# Minibinder mutations against Nectin-4

The target was the Ig-like V-type domain of human Nectin-4.

Target sequence: GELETSDVVTVVLGQDAKLPCFYRGDSGEQVGQVAWARVDAGEGAQELALLHSKYGLHVSPAYEGRVEQPPPPRNPLDGSVLLRNAVQADEGEYECRVSTFPAGSFQARLRLR

Starting binder sequence: GKGIPSEEEKREVREALEWFAEVYVRELEAGITPVSVSLFLTHVSENTNYTLRELYEILEELIERVKRRRAQ

Predicted complex (target, then binder):
Amino acid sequence: GELETSDVVTVVLGQDAKLPCFYRGDSGEQVGQVAWARVDAGEGAQELALLHSKYGLHVSPAYEGRVEQPPPPRNPLDGSVLLRNAVQADEGEYECRVSTFPAGSFQARLRLR
Amino acid sequence: GKGIPSEEEKREVREALEWFAEVYVRELEAGITPVSVSLFLTHVSENTNYTLRELYEILEELIERVKRRRAQ
Repeated sequence: GELETSDVVTVVLGQDAKLPCFYRGDSGEQVGQVAWARVDAGEGAQELALLHSKYGLHVSPAYEGRVEQPPPPRNPLDGSVLLRNAVQADEGEYECRVSTFPAGSFQARLRLR
Repeated sequence: GKGIPSEEEKREVREALEWFAEVYVRELEAGITPVSVSLFLTHVSENTNYTLRELYEILEELIERVKRRRAQ
């Protein structure tokens, strides 16, 4: 399996940024969870959100009100999220971490500017 | 307050925790930053009849079991 994403996402300040992450895998694989984190150099990763296949979206307190899934209909392989109301401080590197059934792990990074 | 989990909920939570434990240990061994235990368990607790304390106790045991199995 592999993740489809963009190397760079460009957003106008104050608008929503789509952070793409789509899982492409073999027949029988299912996405179990998708975690989004900032991975800027010199800082530890800070998780924005966790999308769980059964329990849905949980947004970390630091990003409360700012992370959403794209509108329905939703594809279970699509781990993309919207980061609402982008500010300059959001510029940086982000990682999509996808864990699949039975037991795959995949990561992709993108830069938000 | 939390109610008593049904047998179906117990099975589903066990499966979710077992899967998370496998992935968590594998990612640590591979040098990949795993999903935070706190974030995951808080999310599970909010969607089930399990308390956070119950989930931590179960997951800690499951993680230890996975580590032993993978060590040989």

All structures were computed models of binder and target together, so every binding outcome was predicted rather than measured.

## Trial 1: Position 46

Lysine in place of Glu46, in the binder's second helix, had a neutral predicted effect and was not kept. The glutamate had only grazed target His58, whereas the lysine lay against it. That closer contact and the reversed charge apparently offered no net advantage.

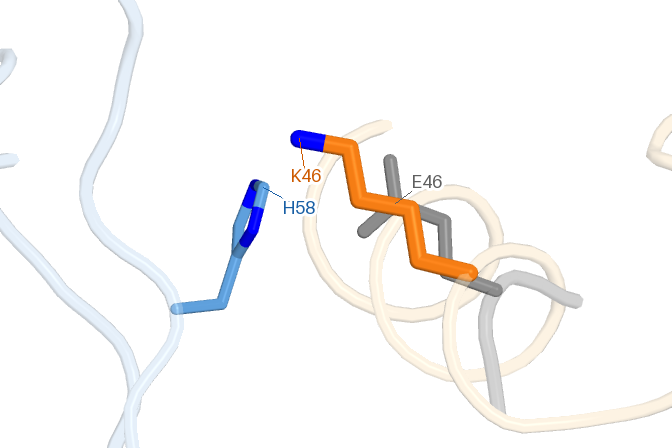
Lysine (orange) in place of binder Glu46 (gray), with target His58 (blue). Dashes in these pictures mark polar contacts in a single prediction; the text goes by what most predictions agree on, which may be fewer bonds.

## Trial 2: Positions 35 and 40

Methionine in place of loop residue Val35, with tryptophan in place of Phe40 in the second helix, was expected to hurt, and the pair was dropped. Both original residues had rested on target Leu50, and Phe40 also met target His52. The variant could not be placed reliably on the target. Two larger side chains may have crowded this patch.

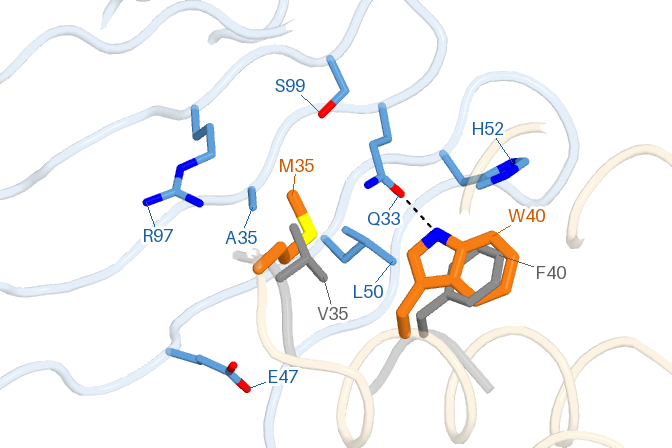
Methionine and tryptophan in place of binder Val35 and Phe40, with target residues including Leu50 and His52.

## Trial 3: Positions 19 and 26

The first helix received phenylalanine in place of Trp19 and alanine in place of Arg26. The predicted effect was negative, so the parent sequence stood. Trp19 had covered target Gly32, Gln33 and Ser99 through Phe101, and hydrogen-bonded to the target's Pro102 backbone. Arg26 had bonded to target Ala103, Gly104 and Ser105. Neither new side chain could donate such bonds, but without a dependable model the cause remained uncertain.

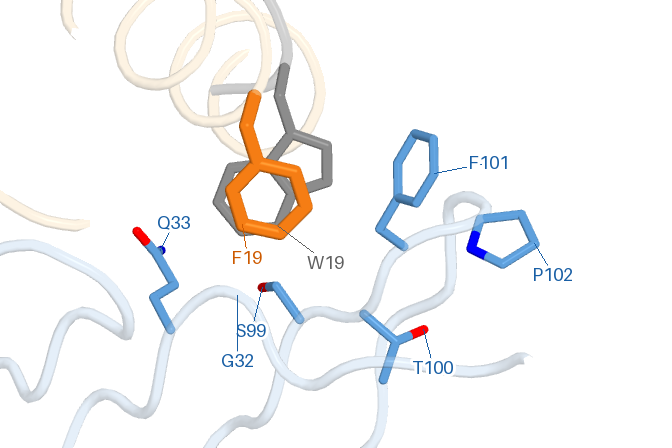
Phenylalanine in place of binder Trp19, with target Gly32, Gln33 and Ser99 through Pro102.

## Trial 4: Positions 33 and 43

Proline in place of loop residue Thr33 and alanine in place of His43 in the second helix were together expected to help greatly. Both entered the parent sequence.

Thr33 had leaned on target Arg97, whereas the proline hydrogen-bonded to it through the backbone, and binder Glu27 gained a salt bridge to the same arginine. Ala43 gave up the histidine's bonds to the backbone of target Tyr55 and Gly56 but still touched target His58. Proline may have steadied the loop while alanine let the helix sit more comfortably, though this trial could not separate them.

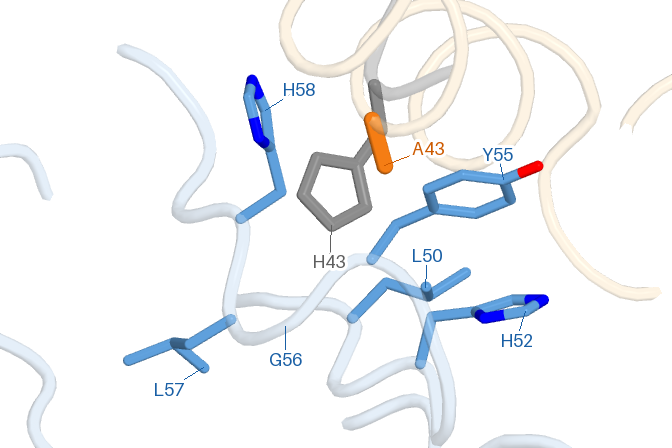
Alanine in place of binder His43, with target residues including Tyr55, Gly56 and His58.

## Trial 5: Positions 32 and 39

Leucine in place of loop residue Ile32, with phenylalanine in place of Leu39 in the second helix, had a negative predicted effect. Neither was retained. Leu32 pressed closer to target Arg97 and Gln107, and Phe39 added target His58 to the leucine's contacts. However, binder Trp19 lost its hydrogen bonds to the backbone of target Thr100 and Pro102, suggesting that the extra packing disturbed the fit elsewhere.

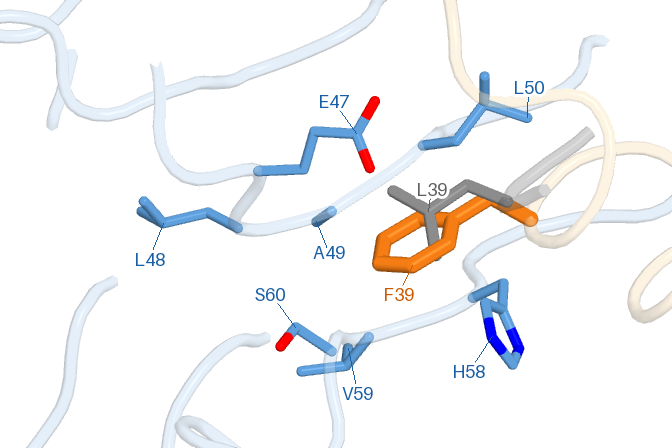
Phenylalanine in place of binder Leu39, with target Glu47 through Leu50 and His58 through Ser60.

## Trial 6: Positions 39 and 44

Phenylalanine in place of Leu39 and leucine in place of Val44, both in the second helix, left predicted binding about level, and the parent sequence stayed. Phe39 again reached target His58, while Leu44 met target Tyr55 as valine had. New hydrogen bonds from binder Arg26 and Glu27 may have offset the loss of binder Glu12's salt bridge to target Lys54 and binder Trp19's contact with target Thr100.

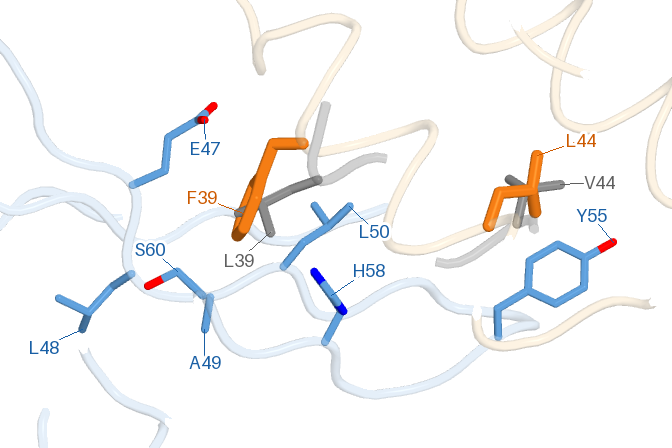
Phenylalanine and leucine in place of binder Leu39 and Val44, with target residues including Leu50, Tyr55 and His58.

## Trial 7: Positions 40 and 42

The second helix took threonine in place of Phe40 and glutamine in place of Thr42. This pair was expected to hurt and was set aside. Thr40 traded aromatic packing against target His52 for a hydrogen bond to target Gln33, and Gln42 bonded to target His58. These polar gains apparently did not make up for the missing ring and two hydrogen bonds lost by binder Trp19.

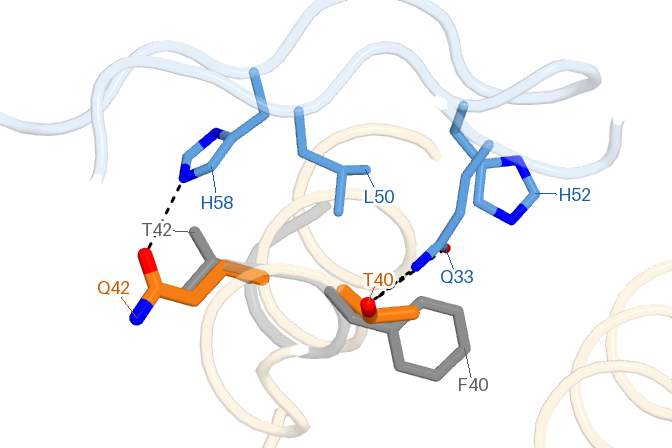
Threonine and glutamine in place of binder Phe40 and Thr42, with target Gln33, Leu50, His52 and His58.

## Trial 8: Position 40

For alanine in place of Phe40 alone, the predicted effect was strongly negative, and phenylalanine stayed. The methyl group no longer reached target His52 and only brushed target Gln33 and Leu50. Binder Trp19 again lost both bonds to the target backbone, so the Phe40 ring probably supported the binder's overall placement as well as its local packing.

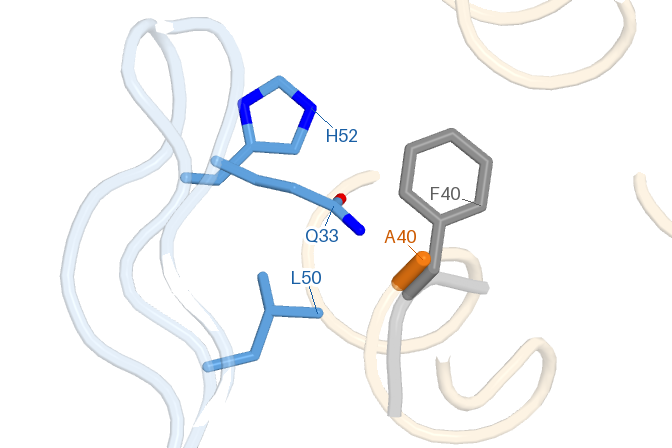
Alanine in place of binder Phe40, with target Gln33, Leu50 and His52.

## Trial 9: Positions 42 and 46

Serine in place of Thr42 and lysine in place of Glu46 were expected to make little difference and were not adopted. Ser42 came into closer contact with target His58, while Lys46 gave up the hydrogen bond that glutamate made to that histidine in this parent sequence. The bond seemed dispensable, unless the serine compensated for it.

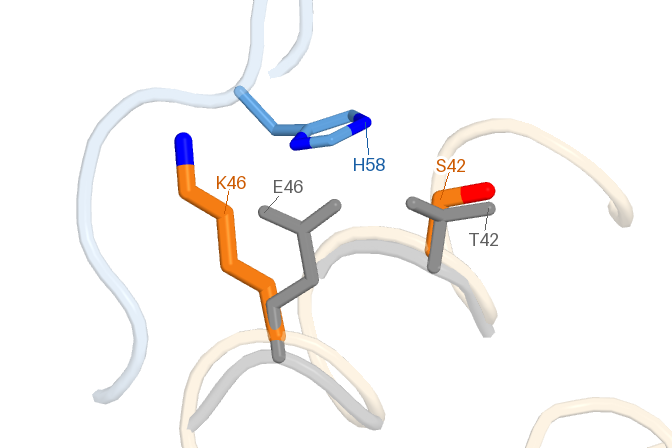
Serine and lysine in place of binder Thr42 and Glu46, with target His58.

## Trial 10: Positions 39 and 47

Histidine in place of Leu39 and methionine in place of Asn47, both in the second helix, were expected to hurt badly and were discarded. Leu39 had nestled among target Glu47, Ala49, Leu50 and Ser60, and binder Asn47 had bonded to the backbone of target Tyr55. No trustworthy complex emerged. A polar ring may have suited the leucine's partly hydrophobic site poorly, but neither mutation was tested alone.

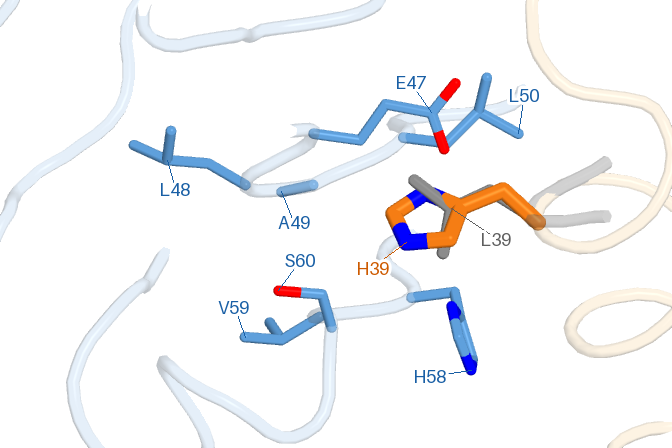
Histidine in place of binder Leu39, with target residues including Glu47, Ala49, Leu50 and Ser60.

## Trial 11: Positions 20 and 47

With methionine in place of Phe20 in the first helix and valine in place of Asn47 in the second, the predicted effect was slightly positive. Both joined the parent sequence. Met20 made less contact with target Gln33, and Val47 stayed against target Tyr55 without the asparagine's hydrogen bond. Binder Leu39 gained a backbone hydrogen bond to target Glu47. A nonpolar neighbor may have suited the tyrosine, but the contacts did not clearly explain the small gain.

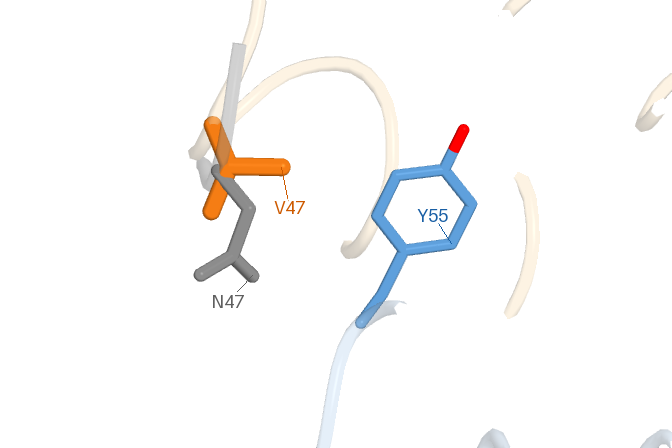
Valine in place of binder Asn47, with target Tyr55.

## Trial 12: Positions 38 and 43

Lysine in place of Ser38 and glycine in place of Ala43, both in the second helix, had a large negative predicted effect, and neither was kept. Ser38 had skimmed target Glu47, while the lysine found no lasting partner. Gly43 lost most of the alanine's contact with target His58, and binder Trp19 lost its two hydrogen bonds. Glycine may also have loosened the helix, although the lysine could have shared responsibility.

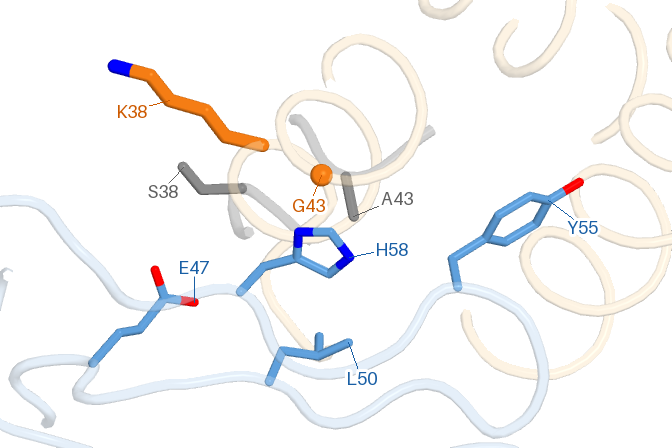
Lysine and glycine in place of binder Ser38 and Ala43, with target Glu47, Leu50, Tyr55 and His58.

## Trial 13: Positions 39 and 42

Combining phenylalanine in place of Leu39 with serine in place of Thr42 was expected to hurt, leaving the parent sequence unchanged. Phe39 reached target His58 but lacked the leucine's backbone bond to target Glu47, and Ser42 made only glancing contact with the histidine. None of the three pairings containing Phe39 had improved predicted binding, suggesting that its extra reach offered little.

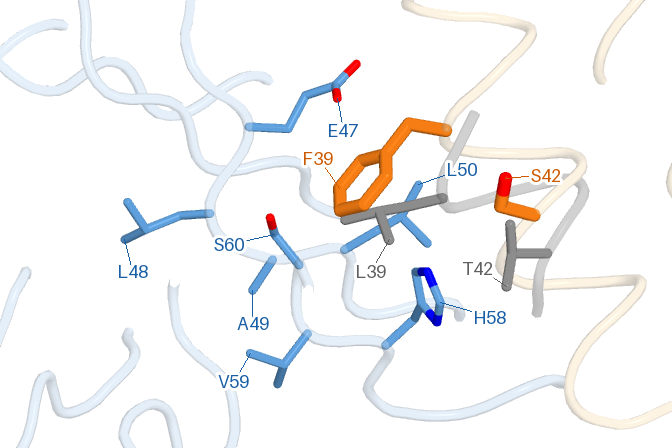
Phenylalanine and serine in place of binder Leu39 and Thr42, with target residues including Glu47, Leu50 and His58.

## Trial 14: Position 43

Histidine in place of Ala43 restored the starting residue. The predicted effect was sharply negative, so alanine remained. Ala43 had fitted against target His58, whereas the histidine variant had no reliable placement. This single mutation suggested that histidine was too bulky here and that alanine had contributed to the gain in trial 4, although binder positions 20 and 47 had since changed.

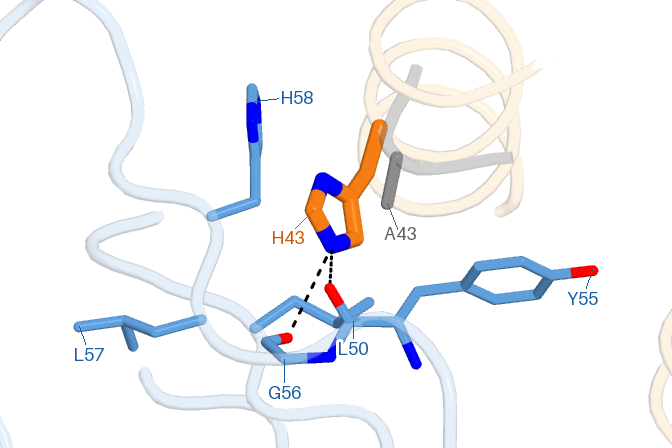
Histidine in place of binder Ala43, with target Leu50 and Tyr55 through His58.

## Trial 15: Position 47

Phenylalanine in place of Val47 was expected to help and was carried forward. Valine had touched only target Tyr55, while the larger ring spanned target Tyr55 and His58, and binder Ala43 also gained contact with the tyrosine. Packing against two aromatic side chains plausibly outweighed binder Glu12's reduced contact with target Lys54 and binder Ser36's lost hydrogen bond to target Glu47.

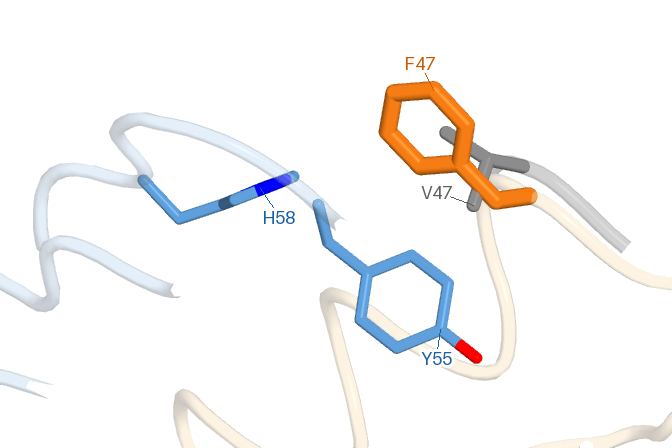
Phenylalanine in place of binder Val47, with target Tyr55 and His58.

## The resulting design

The best design came from trial 15 and was predicted to bind far better than the start. It carried methionine in place of Phe20, proline in place of Thr33, alanine in place of His43 and phenylalanine in place of Asn47.

Final binder sequence: GKGIPSEEEKREVREALEWMAEVYVRELEAGIPPVSVSLFLTAVSEFTNYTLRELYEILEELIERVKRRRAQ

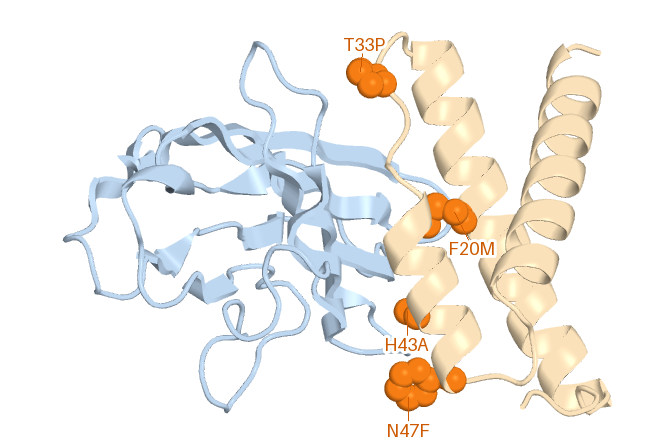
The whole final complex, with the target pale blue, the binder pale orange and the side chains that differ from the start as orange spheres.

## What the predictions favored

In the binder's first helix, the favored designs kept Trp19, whose broad ring covered target Ser99 through Pro102 and which hydrogen-bonded to the backbone there. Acidic binder residues Glu12 and Glu27 paired with target Lys54 and Arg97, and the backbone of binder Pro33 also engaged that arginine. None of these was tested in isolation.

In the second helix, the predictions favored nonpolar side chains of particular sizes: leucine at 39 against target Ala49 and Leu50, phenylalanine at 40 against target His52, and a small alanine at 43 with an aromatic ring at 47 against target Tyr55 and His58. Binder position 46 tolerated either charge.

The clearest things to avoid were removing the ring at binder position 40 and restoring histidine at 43. Tryptophan at 40, glycine at 43 and histidine at 39 were also disfavored, though only in paired mutations. Added contacts alone were a poor guide: every variant that lost both of Trp19's bonds to the target backbone was predicted to bind worse, whatever it gained elsewhere.